Nanobody mutations against prefoldin subunit 6

Target, prefoldin subunit 6 from Mesangiospermae: MGSSSALRELQRELETKTNDHSKIQKDISKNHQVRKKYTIQLGENELVLKELDLLSDDANVFKLIGPVLVKQDLAEARANVRKRIEYITAELKRLDATLQDMEEKQNSKKEAIFKIQQRIQSLQAGKAKA

Starting nanobody: QVQLVETGGGLVQPGGSLRLSCTASGFMFGSHHMHWVRQAPGKGLEWLSSISPDGGSKSYADSVKGRFTISRDNAKNTLYLQMNSLQPDDTAVYFCARSHVIPDEIILFYWGQGTQVTVSS

A model of the two together, with the target as the first chain:
Amino acid sequence: MGSSSALRELQRELETKTNDHSKIQKDISKNHQVRKKYTIQLGENELVLKELDLLSDDANVFKLIGPVLVKQDLAEARANVRKRIEYITAELKRLDATLQDMEEKQNSKKEAIFKIQQRIQSLQAGKAKA
Amino acid sequence: QVQLVETGGGLVQPGGSLRLSCTASGFMFGSHHMHWVRQAPGKGLEWLSSISPDGGSKSYADSVKGRFTISRDNAKNTLYLQMNSLQPDDTAVYFCARSHVIPDEIILFYWGQGTQVTVSS
């Protein structure tokens, strides 16, 4: 049952944990990209709402759909933008909670990897003394 | 605040040419898609052309493709429409417009006062 067998088991466990850490790190990166996209969209919608709110009630607002201009009711246009802002805000809140969860898991994996590395180093140091 | 001013309209004979200009102020012109739209007598608004912020992407309505050319000079905050081979059906008030692009929507709500183009013998 020598230290060579124990060392191989620890090295195998280290590889597994390192792969798991890499997967979580990749998922965190993807979620940050989605979060960035929604943050930009939120700013764009907030600007549009601000500009729509400055218009007089008789202002002409059109939606361009392909080559076709479709007149929009101003009150409905404002309401639709407000609904989109509410949706994006809720999605950002969900993404923040998900990212916090993933970052906690990543830290847990880092700690496990560090402990495995310490055990491998300890086994290697014992061999050097001999 | 946001202002768009169209110039360059006038009376022209069939087959003639005109160049319209739209001078923009009160916003970052180079960051926005810009459009040309017209309204013929007794008709609704007709979209004619759009141009991307950097000028690299242009689109045209079928009714004007090959005769009209949209362009922009971001250093001068100016949008242009070169109109060739003009016909009486091109008689209209021509407007430039700034759009706001939000996900899945192109919304136009800033317009100039328009410039009259009349094509007549």
């Amino acid at each position: 049952m020598g230290s060579s067998s124990a060392l191989r088991e620890l090295q195998r466990e280290l590889e597994t944990k390192t792969n798991d850490h890499s997967k979580i790190q990749k998922d965190i990166s993807k979620n940050h990209q989605v979060r960035k996209k929604y943050t930009i969209q939120l700013g764009e919608n907030e600007l549009v709402l601000k500009e729509l709110d400055l218009l007089s009630d008789d202002a002409n607002v059109f939606k361009l759909i392909g080559p076709v201009l479709v007149k929009q009711d101003l009150a409905e246009a404002r309401a639709n933008v407000r609904k989109r802002i509410e949706y994006i805000t809720a999605e950002l809140k969900r993404l923040d909670a998900t990212l916090q969860d993933m970052e906690e898991k990543q830290n847990s994996k880092k700690e496990a990897i560090f402990k495995i590395q310490q055990r491998i180093q300890s086994l290697q140091a014992g061999k050097a003394k001999a | 605040q946001v202002q768009l001013v169209e110039t360059g309209g006038g009376l022209v004979q069939p087959g003639g040419s005109l160049r319209l200009s739209c001078t923009a102020s009160g916003f970052m012109f180079g960051s926005h898609h810009m459009h040309w739209v017209r309204q013929a007598p007794g008709k609704g608004l007709e979209w004619l052309s759009s141009i991307s912020p950097d000028g690299g992407s242009k689109s045209y309505a079928d009714s004007v493709k090959g005769r009209f050319t949209i362009s922009r000079d971001n250093a001068k905050n100016t949008l242009y429409l070169q109109m060739n081979s003009l016909q009486p059906d091109d008689t209209a008030v021509y407007f430039c417009a700034r759009s706001h692009v939000i996900p899945d929507e192109i919304i136009l709500f800033y317009w100039g006062q328009g410039t009259q183009v009349t094509v007549s013998s």

The site spans a helical face of the target, including E44, V48 and E51, and a strand carrying F62, K63 and L64. The binder's CDR3 loop pairs with that strand and reaches across the helix, while its framework lies against target F62, L64, P67 and L69. Numbering is sequential along each chain, with no antibody scheme. Every structure and binding effect described here is computed, not measured. Each design is made from the reference, the best sequence so far.

Design 1 is S50I+I106L+I107D. Binder S50 grazes target L64, I106 rests on L64 and hydrogen-bonds to its backbone, and I107 brushes V61 and F62. Following these mutations, the complex shows greatly impaired predicted binding. No reliable pose emerges. A charge at 107 beside nonpolar residues may be costly, but the three effects cannot be separated.

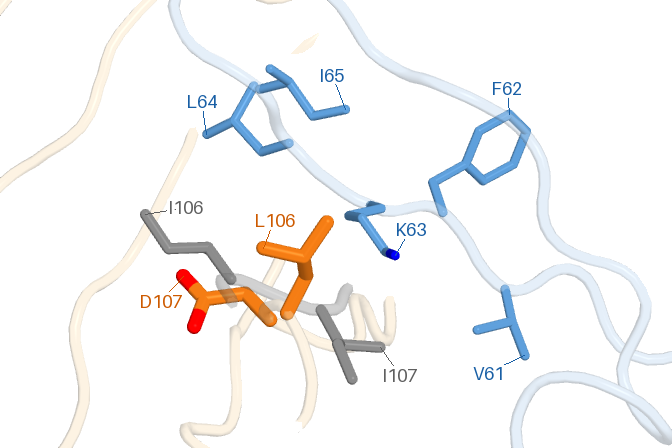
I106L and I107D laid onto the earlier pose near target V61 to I65, with old side chains gray, new ones orange and target residues blue. Each close-up shows one of several predicted models, with close polar atoms joined by dashes; the text goes by what most predictions agree on, which may be fewer bonds.

Design 2 is R98G+E105R+I107P. Binder R98 forms a salt bridge with target E51, E105 bridges to K63 and R84, and I107 skims the strand. The mutations render the binder less sticky in the prediction, and its placement is uncertain. Lost charge pairing is a plausible cause, as is proline distorting the paired backbone.

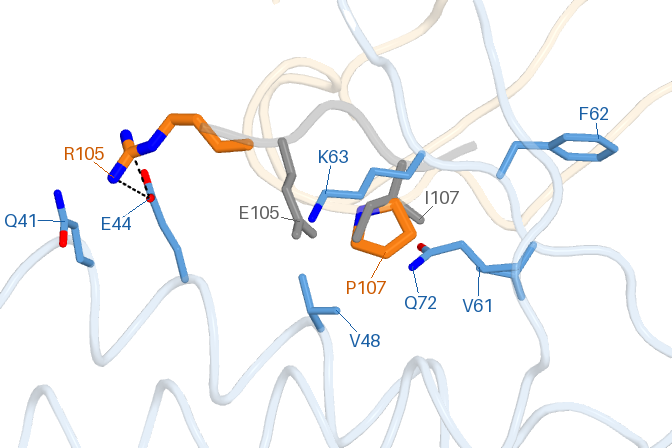
E105R and I107P near target V61, F62 and K63.

Design 3 is H100R+I107L+L108K. Binder H100 lies against target L47 and V48, I107 lightly touches the strand, and L108 pairs with the backbone of F62. All told, this variant is predicted to bind far more weakly. It has no dependable pose, though long, charged side chains may suit these largely nonpolar surroundings poorly.

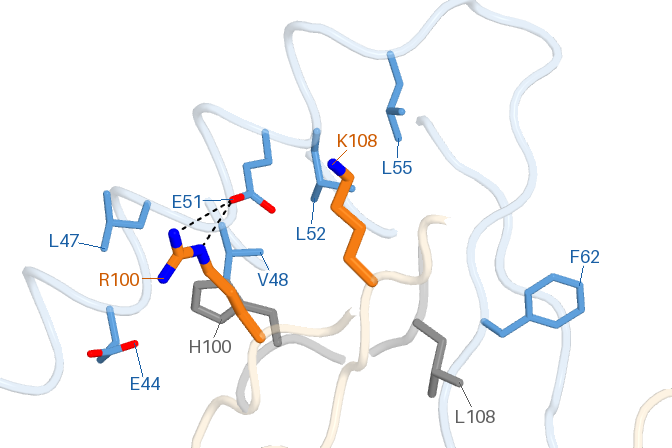
L108K and H100R near target L47, V48, E51 and F62.

Design 4, H100D+P103L+L108N, changes binder H100 and L108 again, along with P103, which leans on target Q41. With these in place, predicted binding is much weaker than for the reference. The pose is unresolved, so a penalty for hydrophilic side chains at 100 or 108 remains an inference.

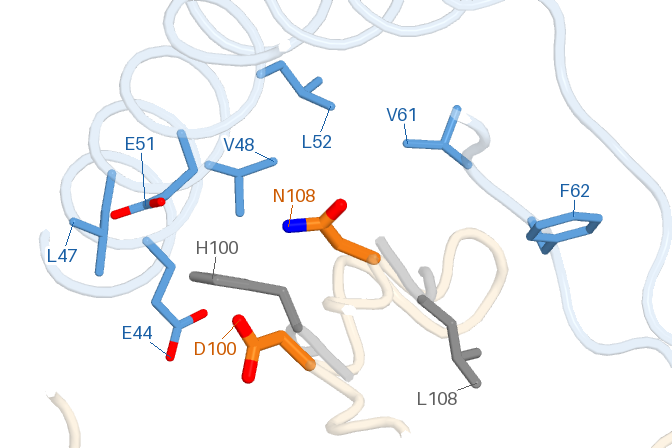
L108N and H100D near target L47, V48 and F62.

Design 5, H100L+P103G+L108I, replaces the same residues, facing target L47 and V48, Q41, and F62 respectively. Following the change, the complex shows essentially unchanged predicted binding, and the reference stays. Binder L100 touches target L47, V48 and E51, the G103 backbone hydrogen-bonds to E44, and I108 keeps the strand pairing. Losses elsewhere, including the bridge from binder E105 to target R84, may offset the gains.

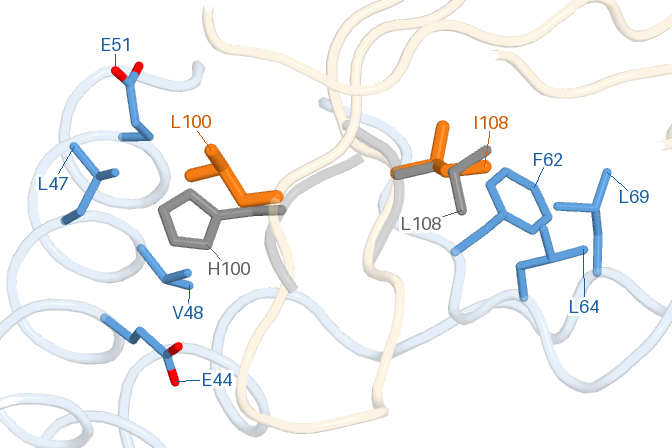
L108I and H100L near target L47, V48, E51 and F62.

Design 6 is L108F+Y110N. Binder L108 pairs with target F62, and Y110 sits against E51. The pair makes the modelled binder less sticky toward the target. F108 holds no steady contact, N110 only grazes target L55, and binder F109 loses target L52, L55 and V61. This end of the loop appears to loosen.

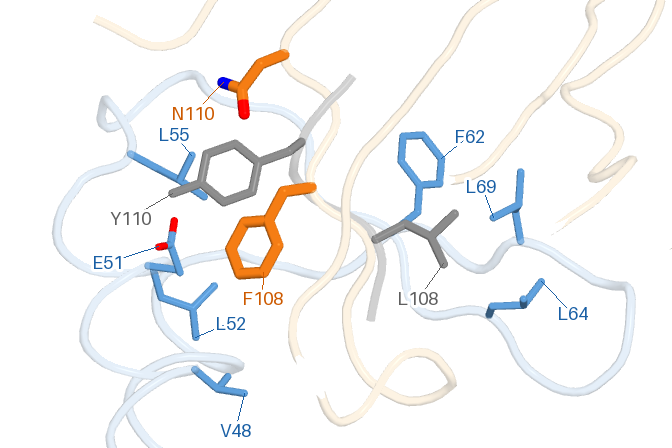
L108F and Y110N near target E51, L55 and F62.

Design 7 is I102L+I106L+L108F. Binder I102 contacts target E44, N45 and V48, while I106 and L108 pair with the strand. Overall, the variant is expected to bind more weakly. Here F108 keeps its backbone bond and reaches target L64 and L69, but L102 loses E44, and binder W47 loses target P67 and L69. The bulky ring may be hard to accommodate, although its effect is not isolated.

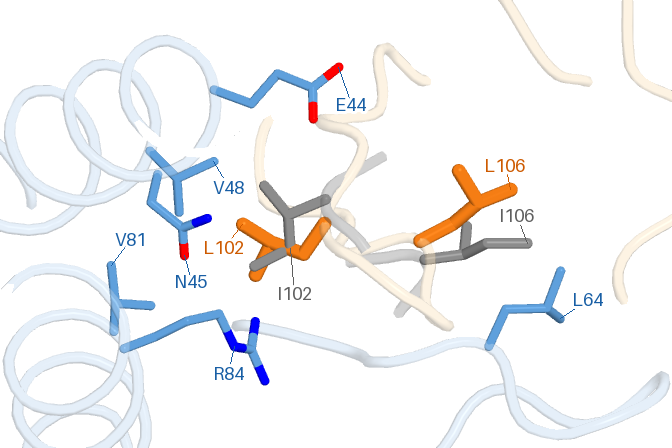
I102L and I106L near target E44, N45, V48 and L64.

Design 8 is P103L+I106D+L108V, at binder residues touching target Q41, L64 and F62 respectively. With these in place, computed binding is weaker than for the reference. No trustworthy pose results, but aspartate would be a poor partner for the hydrophobic target L64.

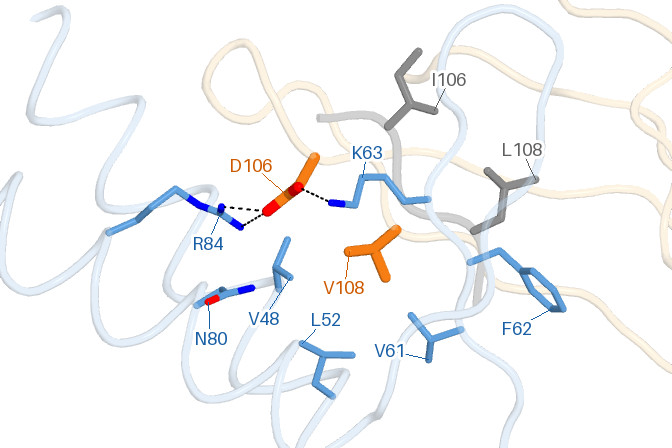
L108V and I106D near target V61, F62 and K63.

Design 9 is H33M+P103G+L108I. Binder H33, in CDR1, has no stable target contact, while P103 meets target Q41 and L108 pairs with F62. Following these mutations, the complex shows improved predicted binding, and this becomes the reference. M33 makes no steady contact either, G103 brushes target E44, I108 keeps the pairing, and binder I102 loses target E44 and N45. These contacts do not explain the gain. Design 5 shares P103G+L108I, so adding M33 or keeping H100 may matter.

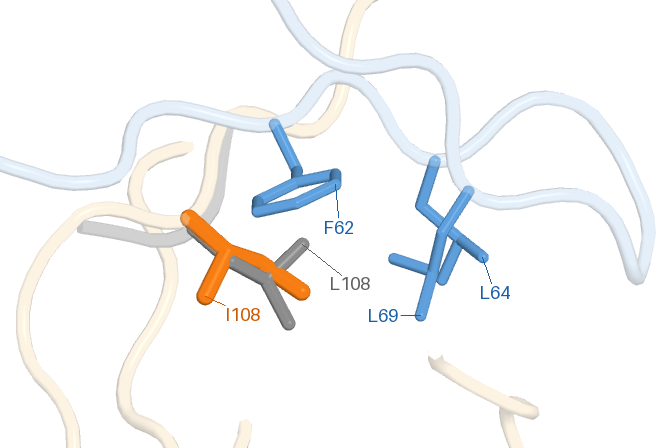
L108I near target F62, L64 and L69.

Design 10 is H100V+V101R+E105S. In the new reference, binder H100 touches target V48 and hydrogen-bonds to E51, V101 grazes E44, and E105 bridges to K63 and R84. The mutations leave the binder about as sticky as before in the prediction and are not kept. V100 still meets V48, R101 has no steady partner, and S105 hydrogen-bonds to K63. New contacts from binder I102 to target V81 and from binder I107 to target K63 may compensate for the lost bridges.

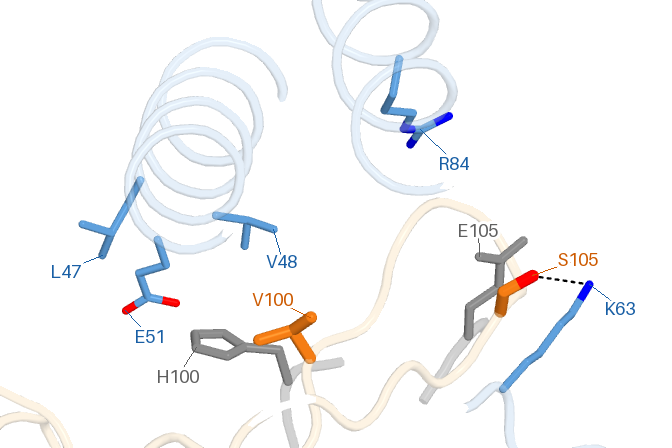
H100V and E105S near target V48, E51, K63 and R84.

Design 11 is I108E+F109N. Binder I108 pairs with target F62, and F109 nestles among E51, L52, L55 and V61. All told, this variant is predicted to bind far more weakly. It cannot be placed with confidence. The likely problem is polar groups facing a mostly hydrophobic surface that cannot replace the water they shed.

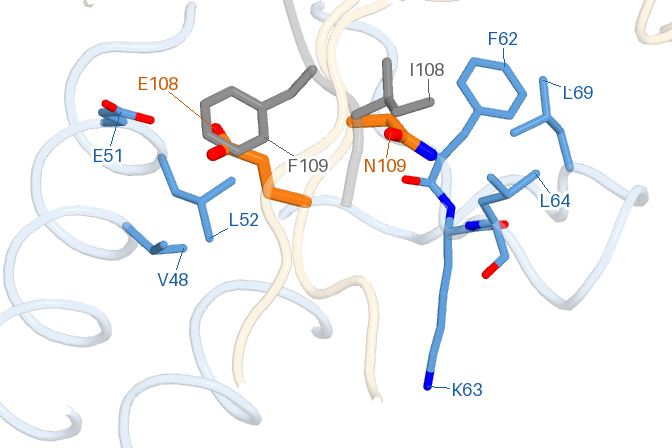
F109N and I108E near target E51, L52, F62 and L64.

Design 12 is I107W+F109L. Binder I107 only skims target V61, F62 and R84, while F109 covers the patch around L52. With both mutations in place, predicted binding is stronger than for the reference, which this design replaces. W107 lies against target V48, V61, K63, A77 and V81, L109 retains E51 and V61, and binder I102 regains target E44 and N45. The large indole probably fills space between the strand and helices, perhaps helped by the smaller residue at 109, but neither mutation is tested alone.

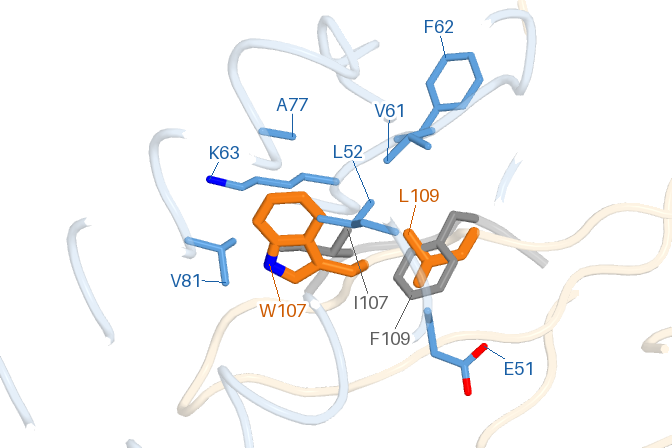
F109L and I107W near target E51, V61, K63, A77 and V81.

Design 13 is R98Y+V101I+L109S. Binder R98 bridges to target E51, V101 brushes E44, and L109 contacts E51 and V61. These changes render the modelled binder much less sticky. Y98 offers E51 a neutral hydrogen bond, I101 has no steady contact, and S109 keeps only V61. Binder I102 and G103 also let go of target E44. Losing both the salt bridge and nonpolar bulk may contribute.

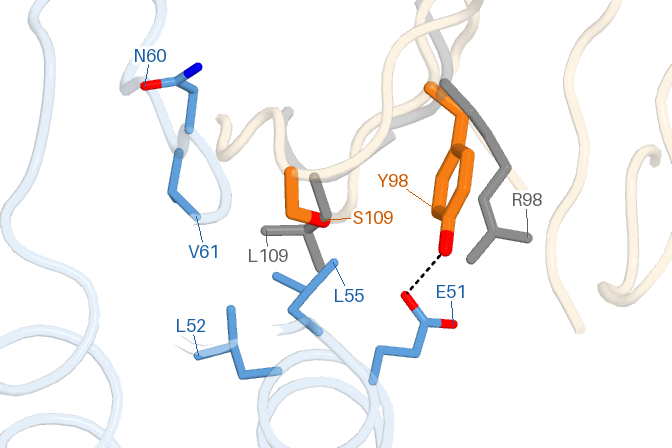
L109S and R98Y near target E51, L55 and V61.

Design 14 is V101I+I106L. Binder V101 lightly touches target E44, and I106 meets L64 through both backbone and side chain. Overall, the variant is computed to bind far more weakly. Its contacts are unchanged and do not explain the drop. Each mutation also occurs in earlier losing designs, so either could be responsible.

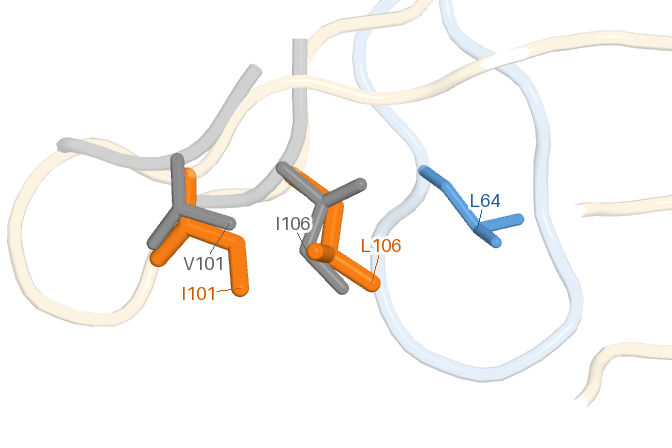
I106L and V101I, shown with target L64.

Design 15 is V101T+Y110F. Binder V101 grazes target E44, while Y110 rests on E51 and L55 and hydrogen-bonds to E51. With these in place, predicted binding is about the same as for the reference, which is retained. T101 still grazes E44, and F110 keeps the ring contacts without the hydrogen bond, suggesting that the hydroxyl adds little.

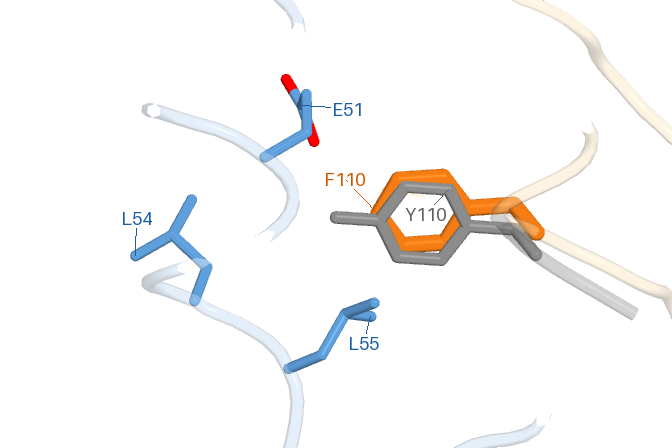
Y110F near target E51, L54 and L55.

Design 16 is H35M+W107F. Binder H35, in CDR1, just reaches target L64, and W107 spans the strand and helices. Following these mutations, the complex shows impaired predicted binding. M35 settles against L64, but F107 keeps only target K63, losing V48, V61, A77 and V81. The smaller ring probably cannot span the same gap.

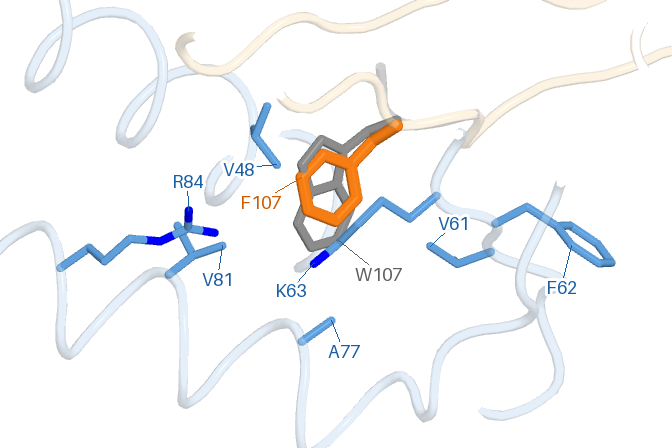
W107F near target V48, V61, K63, A77 and V81.

The best overall is design 12, carrying H33M+P103G+I107W+L108I+F109L: QVQLVETGGGLVQPGGSLRLSCTASGFMFGSHMMHWVRQAPGKGLEWLSSISPDGGSKSYADSVKGRFTISRDNAKNTLYLQMNSLQPDDTAVYFCARSHVIGDEIWILYWGQGTQVTVSS

It is predicted to bind far better than the start, with moderate confidence in the modelled interface.

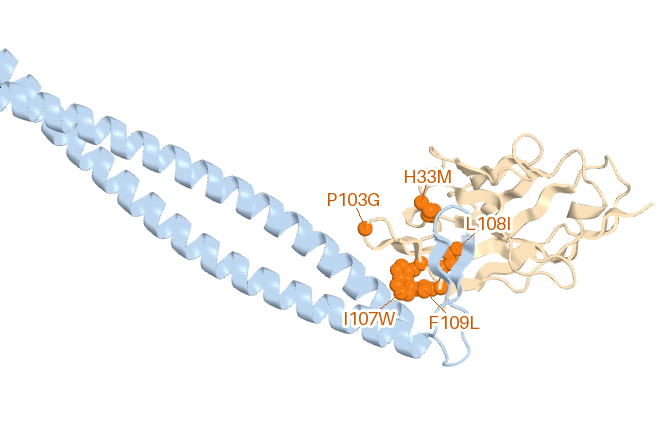
The final complex, with target pale blue, binder pale orange and side chains that differ from the start as orange spheres.

The predictions favor a CDR3 whose backbone pairs with target L64 and F62 at binder positions 106 and 108, with isoleucine at both and tryptophan between them reaching the helices. They also favor a hydrophobic residue at 109, an aromatic ring at 110, and R98 opposite target E51. Binder H100 and I102 cover the helical face, and framework V37, L45, W47 and W111, never varied, supply further contact. Valine or leucine at 100 and serine at 105 appear tolerated.

The predictions disfavor combinations that put charged or polar side chains at binder positions 106 to 109, shrink W107, or place phenylalanine at 108. Even the conservative I106L and V101I warrant caution. Because every design combines mutations, each single-position preference remains an inference.